The target is the transcriptional regulator MraZ from Herpetosiphon.

Target sequence: MFLGEYEHTVDEKGRLAIPAKFRAGLAEGLVLTRGFDQNLLLYPMPVWRELAARINALPITQPSARNLRRLMFAGASDLGLDKQGRIVLPPNLRQYATITNQAVVTGMDSFIEIWSAERWQTVLDSFADEAPALAEHVSAFGI

Starting antibody Fv, numbered sequentially along each chain: VH: QVQLVQSGAEVKKPGASVKVSCKAFGYKFTDYWIHWVRQAPGQGLEWVGWINIKLDLTNYAQKFQGRVTMTRDTSISTAYMELSRLRSDDTAVYYCARQLIGFGILIIWGQGTMVTVSS VL: DIQMTQSPSSVSASVGDRVTIACRASESSIFTLNWYQQRPGKAPQLLIYAASNLQSGVPSRFSGSGSGTDFTLTINSLQPEDFATYYCQQATLFSWTFGGGTKLEIK

Folding the sequences together gives this model.
């Protein structure tokens, strides 16, 4: 269970500390890939296997199924935490998500999102416009 | 103000296709997802699928795989849903709705488009 | 796809009554659960999100609870304007599913 949002620094080598609360859930390994909102998705290995099976069950004859495979699989990196609980963000994924020196790590119950701080502010601003009560409880949403 | 405006009612014969439009106003169209949800007369809500506007990526409910196509034209901020090989049980109101970024909720809905399939 | 079973399918109640609507998911999976209210002839409106959080402007007589596969919407002290159909909805990346609806009729 991954809950909450945390702003962390990304260093020169692309290392990002994963919140201590999240690290036990990643003990079996993790996969980092492209998200759908110009963000990154970080999955525990068991959760990744279930997701991959669902993607692979989609009809390959449909262009959207092929595009989904290209987005999710071709950009994916099988990673592990270092001894300080950090991951190295691959340069292609940092570029995709426009992550420079600050990232926001958000818990989504069973997986994790990683956003540039700038893009995350866009998410928060859209909450304030559409659902003011939601903006007060941003960290409570696992969707 | 944020709103979604849909095309007018359609009457179609079995075997035909229908294409419903959903024009977005008051926000950056490419930053959000559009969902399509239908409701047959006197029946419940049924999710048809979503389109991610920026990536032009779609996902459809299993029931509609092979019969539905969702597209968009970003130059006019418009999403489309086309349903082919229509049958009488496709008679329904078809809604578009905008997904809030980063959440699985639908707050902004279009007014609905009635599609009637009859001989 | 995850199936959502809603019960009852309809209920007739008086102003001031407490009404409880149940929603059950076919599997315990990674998803969020939302409740929508739909008045006749109108598009659905978000009522409750993430099982228990009231959308802005929703009266406190509405509450949601539950986790796992079992969820509940409760209306305390029913009002005439609560005449509507209520839908639960789960969302995952690949599956968005509504319950069959509960039509609430005010006597």
């Amino acid at each position: 269970m991954f809950l909450g949002e945390y702003e962390h620094t990304v260093d020169e080598k692309g290392r990002l500390a994963i919140p201590a609360k999240f690290r036990a859930g990643l003990a079996e390994g993790l996969v980092l890939t492209r998200g759908f909102d110009q963000n990154l998705l970080l999955y525990p290995m068991p959760v990744w296997r279930e997701l991959a099976a669902r993607i692979n069950a989609l009809p390959i004859t449909q262009p959207s199924a092929r595009n989904l495979r290209r987005l999710m699989f071709a950009g994916a990196s099988d990673l592990g935490l270092d001894k300080q609980g950090r991951i190295v963000l691959p340069p292609n994924l940092r570029q995709y998500a426009t992550i420079t020196n600050q990232a926001v790590v958000t818990g989504m119950d069973s997986f994790i999102e990683i956003w540039s701080a700038e893009r995350w502010q866009t998410v928060l601003d859209s909450f304030a416009d559409e659902a003011p009560a939601l903006a007060e409880h941003v960290s409570a949403f696992g969707i | 103000q944020v709103q979604l405006v849909q095309s007018g009612a359609e009457v179609k014969k079995p075997g035909a296709s229908v294409k419903v439009s959903c024009k977005a106003f008051g926000y950056k169209f490419t930053d959000y997802w559009i969902h399509w949800v239908r409701q047959a007369p006197g029946q419940g809500l049924e999710w048809v699928g979503w389109i991610n506007i920026k990536l032009d990526l779609t996902n459809y409910a299993q029931k509609f795989q092979g019969r539905v196509t969702m597209t968009r034209d970003t130059s006019i901020s418009t999403a489309y849903m086309e349903l082919s090989r229509l049958r009488s049980d496709d008679t329904a109101v078809y809604y578009c709705a905008r997904q809030l970024i980063g959440f699985g909720i639908l707050i902004i809905w279009g007014q609905g488009t009635m599609v009637t399939v009859s001989s | 796809d995850i199936q959502m079973t809603q019960s009852p399918s309809s209920v007739s109640a008086s102003v001031g009554d407490r009404v409880t609507i149940a929603c059950r998911a076919s599997e315990s999976s990674i998803f969020t659960l939302n409740w929508y209210q739909q008045r006749p002839g109108k598009a659905p409106q978000l009522l409750i999100y993430a099982a228990s959080n009231l959308q802005s402007g929703v009266p406190s007589r509405f509450s949601g609870s539950g986790s796992g596969t079992d969820f509940t919407l409760t209306i305390n002290s029913l009002q005439p304007e609560d005449f509507a159909t209520y839908y639960c909805q789960q969302a995952t990346l690949f599956s968005w599913t509504f319950g069959g609806g509960t039509k609430l009729e005010i006597k």

All structures and outcomes here are a model's predictions, plausible but never measured.

The first variant is light-chain F94L. F94 rests against target L51, R54, I55 and L68. The predicted verdict: beneficial. Leucine keeps target L51, R54 and I55, so a smaller aliphatic side chain may fit this mostly hydrophobic, helical patch better than a ring. This becomes the baseline.

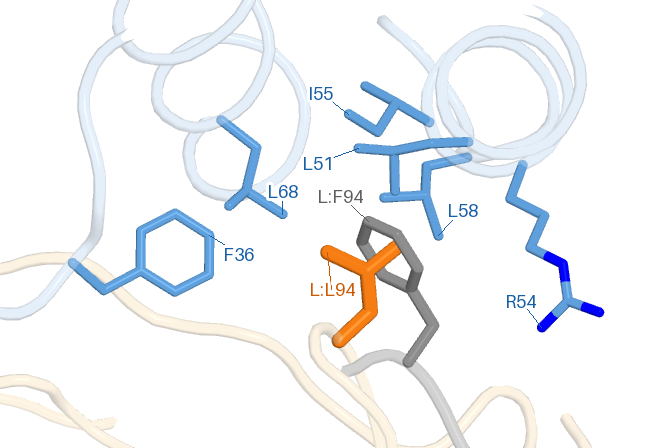
Light-chain F94L (old side chain gray, new orange) among target L51, R54, I55 and L68 (blue). The close-ups each come from a single predicted structure, whose polar contacts are dashed; the description keeps to bonds found in a majority of the models.

Heavy-chain W33Q replaces a tryptophan that lies against target F36 and hydrogen-bonds to D37. Modelled binding improves. Glutamine only grazes target F36, but heavy-chain I101 now meets target D37, which also gains a hydrogen bond from the heavy-chain G102 backbone. Removing the bulky ring may let CDR-H3 settle closer. The swap joins the baseline.

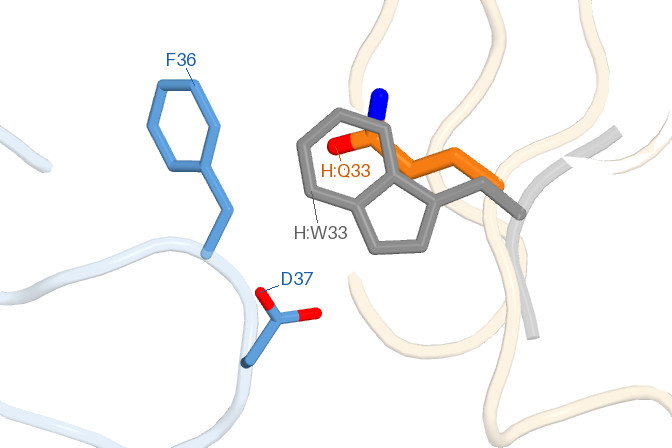
Heavy-chain W33Q beside target F36 and D37.

Heavy-chain L57P changes a leucine touching target F36, N67 and L68. Should it be adopted, the target is expected to be held more weakly. Proline gives up those contacts and just brushes target L71, probably lacking the reach to cover this surface. Leucine stays.

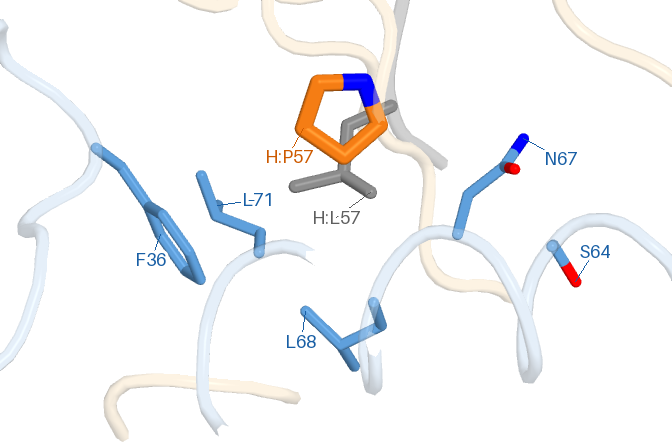
Heavy-chain L57P near target F36, N67, L68 and L71.

Heavy-chain I101L comes with light-chain F31S and Q55L. I101 contacts target D37 and V123, F31 contacts target M108 and F111, and Q55 hydrogen-bonds to the target E130 backbone. Quick pass on the prediction: seems binding-neutral. The pose shifts, with L101 adding target T122, S31 skimming target F111, and light-chain L55 meeting target F127 and L134. Gains and losses may cancel. The baseline stands.

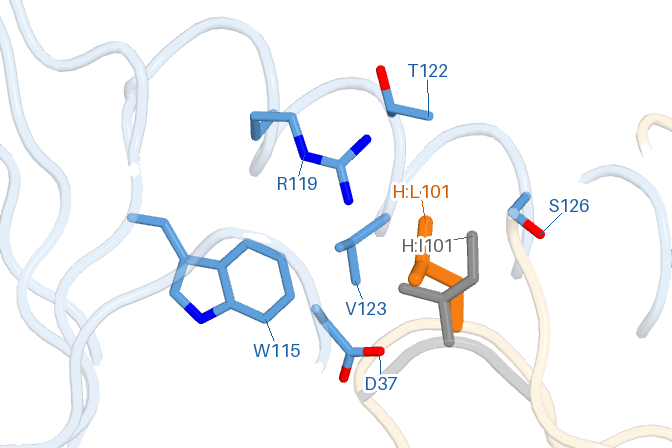
Heavy-chain I101L with target D37, T122 and V123.

Heavy-chain D31R reverses a charge in faint contact with target D37 and R119. Once it is made, the binder is predicted to grip more loosely than the baseline. Arginine only grazes target T122, and heavy-chain L55 loses target L71. Repulsion from target R119 is a plausible cause. Aspartate stays.

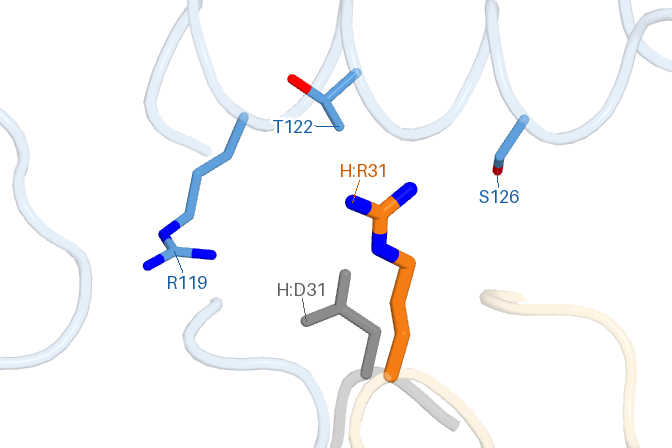
Heavy-chain D31R near target R119, T122 and S126.

Heavy-chain Y32H and G104F come with light-chain I30W. Y32 brushes target S126 and E130, while the other two have no steady contact. With these swaps, the complex is predicted to form more readily. W30 lies against target V47 and S110, H32 grazes target S126, and F104 grazes target F111. Heavy-chain D31 also gains a salt bridge to target R119. The wider footprint may explain the gain, though no single swap can take credit. All three enter the baseline.

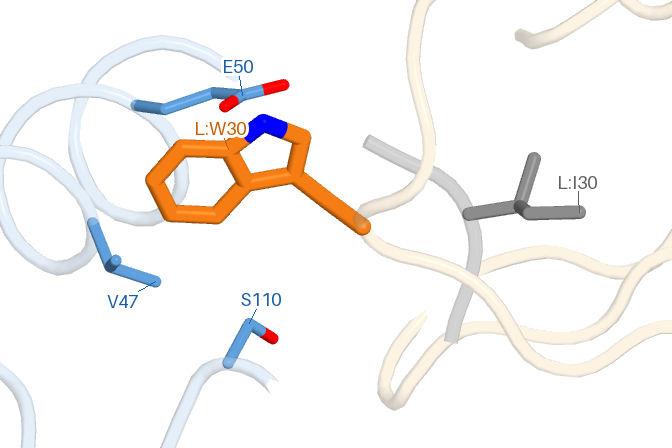
Light-chain I30W by target V47, E50 and S110, with the old binder laid onto the new pose.

Next are light-chain E27R, N53F and L94I. E27 pairs with target R54 near the like-charged E50, N53 skims target H137 and F141, and L94 contacts target L51, R54, I55 and L68. The computed verdict: detrimental. R27 pairs with target E50 but sits near target R54, trading one repulsion for another. F53 has no steady partner, and I94 loses target R54. Poorer engagement of that arginine may contribute. None is kept.

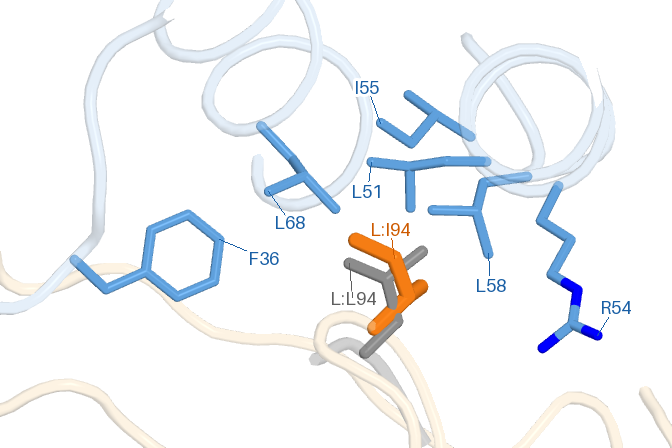
Light-chain L94I among target L51, R54, I55 and L68.

Heavy-chain L55I and F103M come with light-chain S52Y. L55 touches target F36 and L71, F103 spans target V123, F127 and L134, and S52 has no steady contact. Predicted binding worsens. I55 only brushes leucine's partners, M103 retains just target F127, and Y52 finds no partner. Thinner coverage of two hydrophobic patches is the likely cost. The baseline stands.

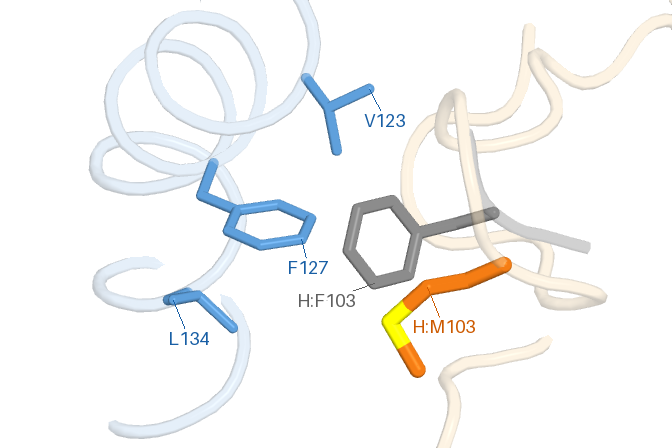
Heavy-chain F103M with target V123, F127 and L134.

Heavy-chain I105F enlarges a residue resting on target L134. Should it be adopted, the model has the target held about equally tightly. The ring leaves target L134 and grazes F127, suggesting that the old contact is dispensable. Isoleucine stays.

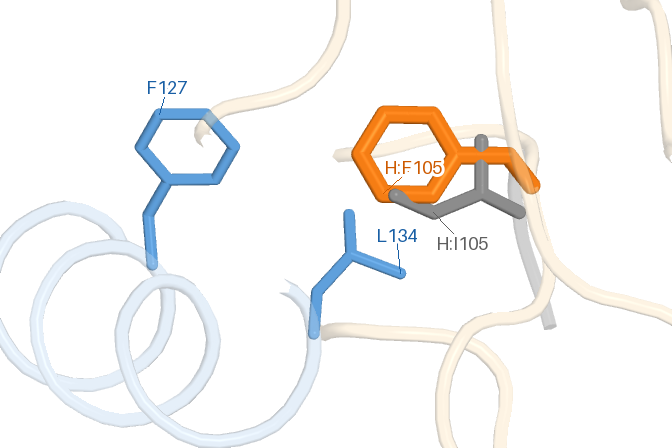
Heavy-chain I105F near target F127 and L134.

Light-chain F31G, Q55F and L94F go in together. F31 has no steady contact in this baseline, Q55 bonds to the target E130 backbone, and L94 meets target L51, R54, I55 and L68. Quick pass on the model: seems to hurt binding. G31 remains unengaged, F55 trades the hydrogen bond for contact with target L134, and F94 gains target F36 but loses R54. This fits the earlier preference for leucine at 94, without isolating it. None is kept.

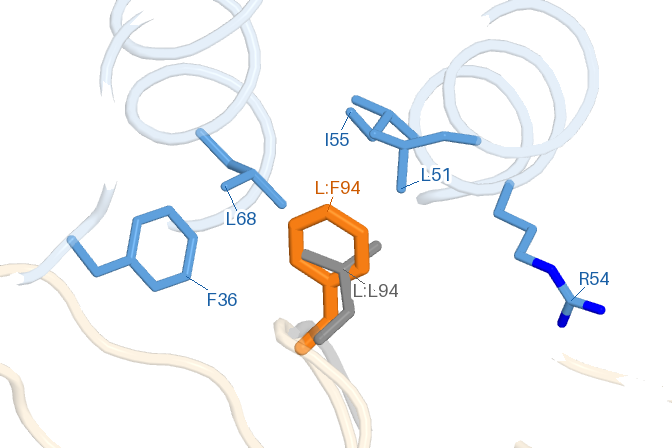
Light-chain L94F among target F36, L51, R54, I55 and L68.

Heavy-chain I101H comes with light-chain Y49I and L93W. I101 touches target D37 and V123, Y49 hydrogen-bonds to the backbone of target A133 and L134, and L93 contacts target F36, L41 and L51. Once these are made, the predicted grip is far looser than the baseline's. H101 bonds to target D37 and adds W115, but I49 loses the backbone bonds and W93 keeps only target F36. Those losses may outweigh the new bond. The baseline stands.

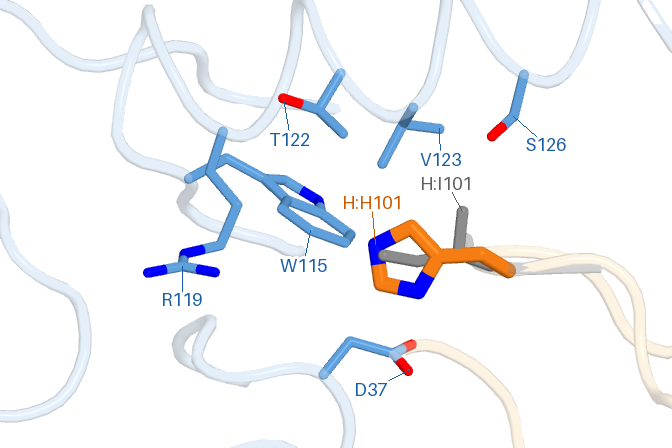
Heavy-chain I101H with target D37, W115 and V123.

Light-chain N53H alters a residue skimming target H137 and F141. With this swap, the complex is expected to form about as readily. Histidine rests against target H137 and hydrogen-bonds to it, while heavy-chain F103 loses target V123 and heavy-chain I105 loses target L134, perhaps an even trade. Asparagine stays.

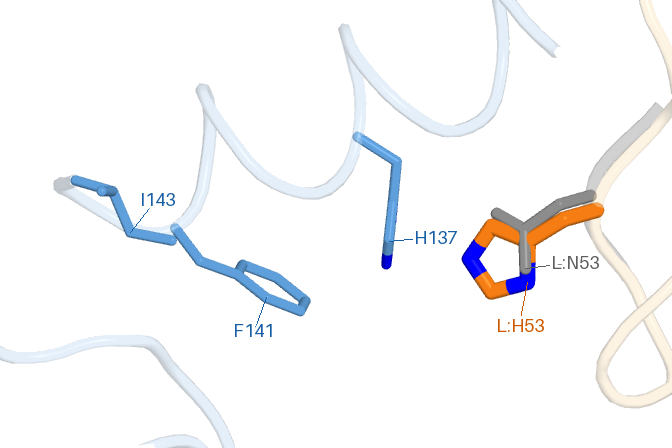
Light-chain N53H beside target H137, F141 and I143.

Heavy-chain L100Y replaces a leucine lying against target S126 and F127. The modelled verdict: detrimental. Tyrosine reaches target F127, A131 and L134, while heavy-chain F103 exchanges target V123 for F141 and heavy-chain L55 loses target L71. The larger ring may disturb how the loops sit. Leucine stays.

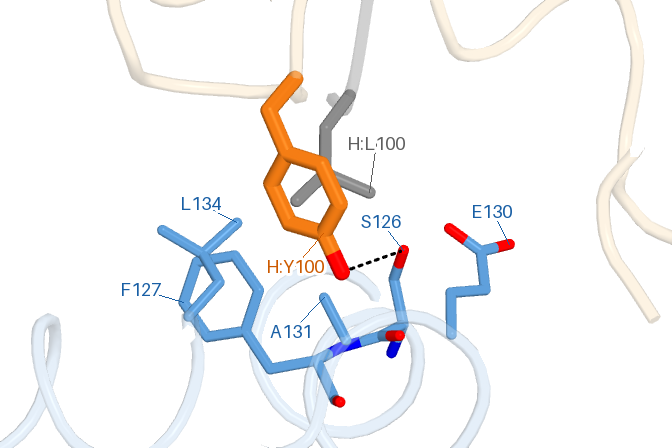
Heavy-chain L100Y with target S126, F127, A131 and L134.

Light-chain W30F, A50F and S56W follow. W30 touches target V47 and S110, A50 touches target F141, and S56 touches target P132. Predicted binding holds. F30 keeps the old partners and adds target P46 and E50, with a backbone hydrogen bond to the latter. F50 moves to target L3 and M108, and W56 to target A133. The rings seem to rearrange contacts without a net benefit. None is kept.

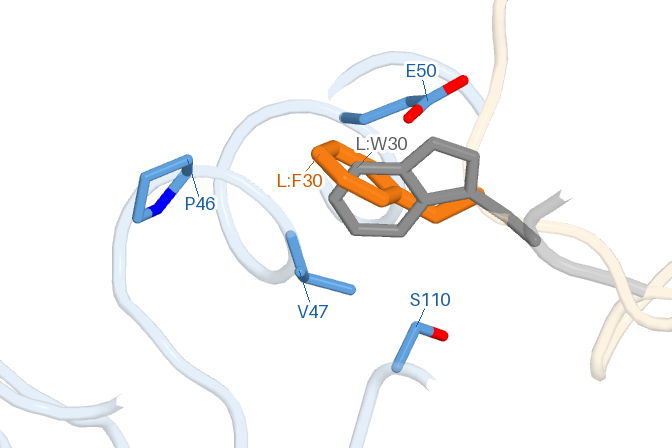
Light-chain W30F by target P46, V47, E50 and S110.

Heavy-chain G102W replaces a glycine in light contact with target D37, M108, W115 and V123. Should it be adopted, the target is predicted to be held far more weakly. Tryptophan reaches target M108, W120, V123, F127 and V138, but heavy-chain D31, K54 and L55 lose their respective links to target R119, Q38 and L71. The bulk probably pries neighbouring loops away, or CDR-H3 may need glycine's flexibility. Glycine stays.

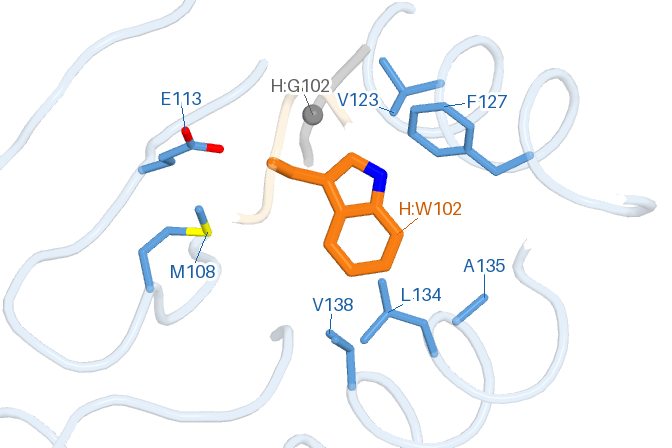
Heavy-chain G102W among target M108, V123, F127 and V138.

Heavy-chain H32L, L55V and I101L are combined. H32 grazes target S126, L55 covers target F36 and L71, and I101 meets target D37 and V123. Quick pass on the prediction: seems to hurt binding badly. L32 has no steady contact, V55 only brushes target F36 and Y96, and L101 adds target W115. Heavy-chain N52 and K54 lose their hydrogen bonds to target F36 and Q38. Since I101L appeared earlier in a neutral variant, a loosened CDR-H2 seems the likelier cause. The baseline stands.

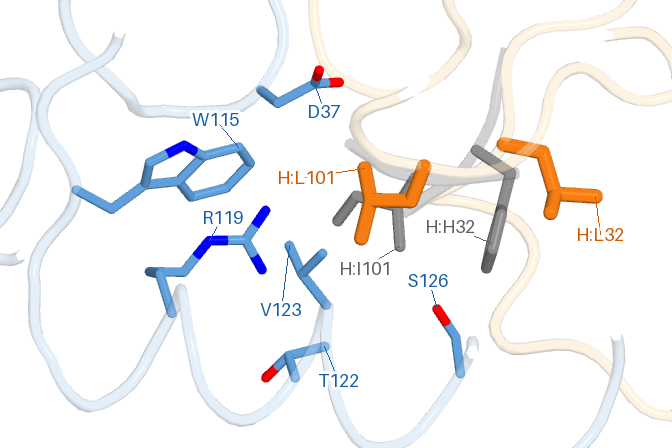
Heavy-chain I101L and H32L with target D37, W115, V123 and S126.

Heavy-chain N52M and L55I come with light-chain W30L. N52 hydrogen-bonds to the target F36 backbone, L55 contacts target F36 and L71, and W30 contacts target V47 and S110. With these swaps, the complex is predicted to form far less readily. The model cannot place this variant reliably, so contacts cannot explain the result, though methionine's side chain could not replace asparagine's bond. None is kept.

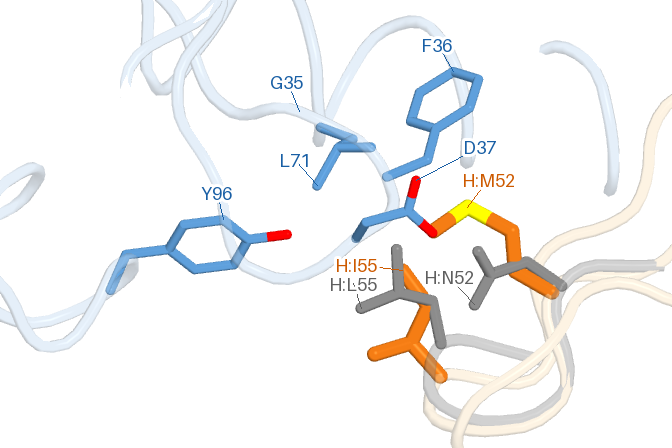
Heavy-chain L55I and N52M near target F36, D37 and L71, with the variant laid onto the earlier design's pose.

The best design carries heavy-chain Y32H, W33Q and G104F with light-chain I30W and F94L. It is predicted to bind far better than the start, with a confidently modelled interface.

Final sequence: VH: QVQLVQSGAEVKKPGASVKVSCKAFGYKFTDHQIHWVRQAPGQGLEWVGWINIKLDLTNYAQKFQGRVTMTRDTSISTAYMELSRLRSDDTAVYYCARQLIGFFILIIWGQGTMVTVSS VL: DIQMTQSPSSVSASVGDRVTIACRASESSWFTLNWYQQRPGKAPQLLIYAASNLQSGVPSRFSGSGSGTDFTLTINSLQPEDFATYYCQQATLLSWTFGGGTKLEIK

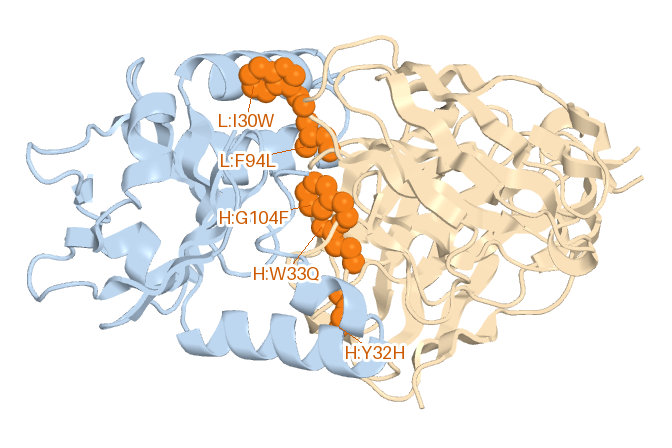
The whole final complex, with the target pale blue, the binder pale orange and side chains that differ from the start as orange spheres.

Against MraZ, the predictions favor well-fitted hydrophobic side chains bordered by polar links. Leucine suits light-chain 94, against target L51, I55 and L68, and heavy-chain 57, against target F36. Nearby, glutamine is preferred to tryptophan at heavy-chain 33. Along the target's V123–F127 stretch, the model favors leucine at heavy-chain 100 and glycine at 102, with aspartate at heavy-chain 31 facing target R119.

Combined swaps give less certain support for heavy-chain L55 and F103, light-chain L93, an aromatic at light-chain 30, and the hydrogen bonds of heavy-chain N52 and light-chain Y49. In the heavy chain, the predictions argue against proline at 57, arginine at 31, large rings at 100 or 102, and probably β-branched residues at 55. Extra bulk tends not to pay when it displaces existing contacts.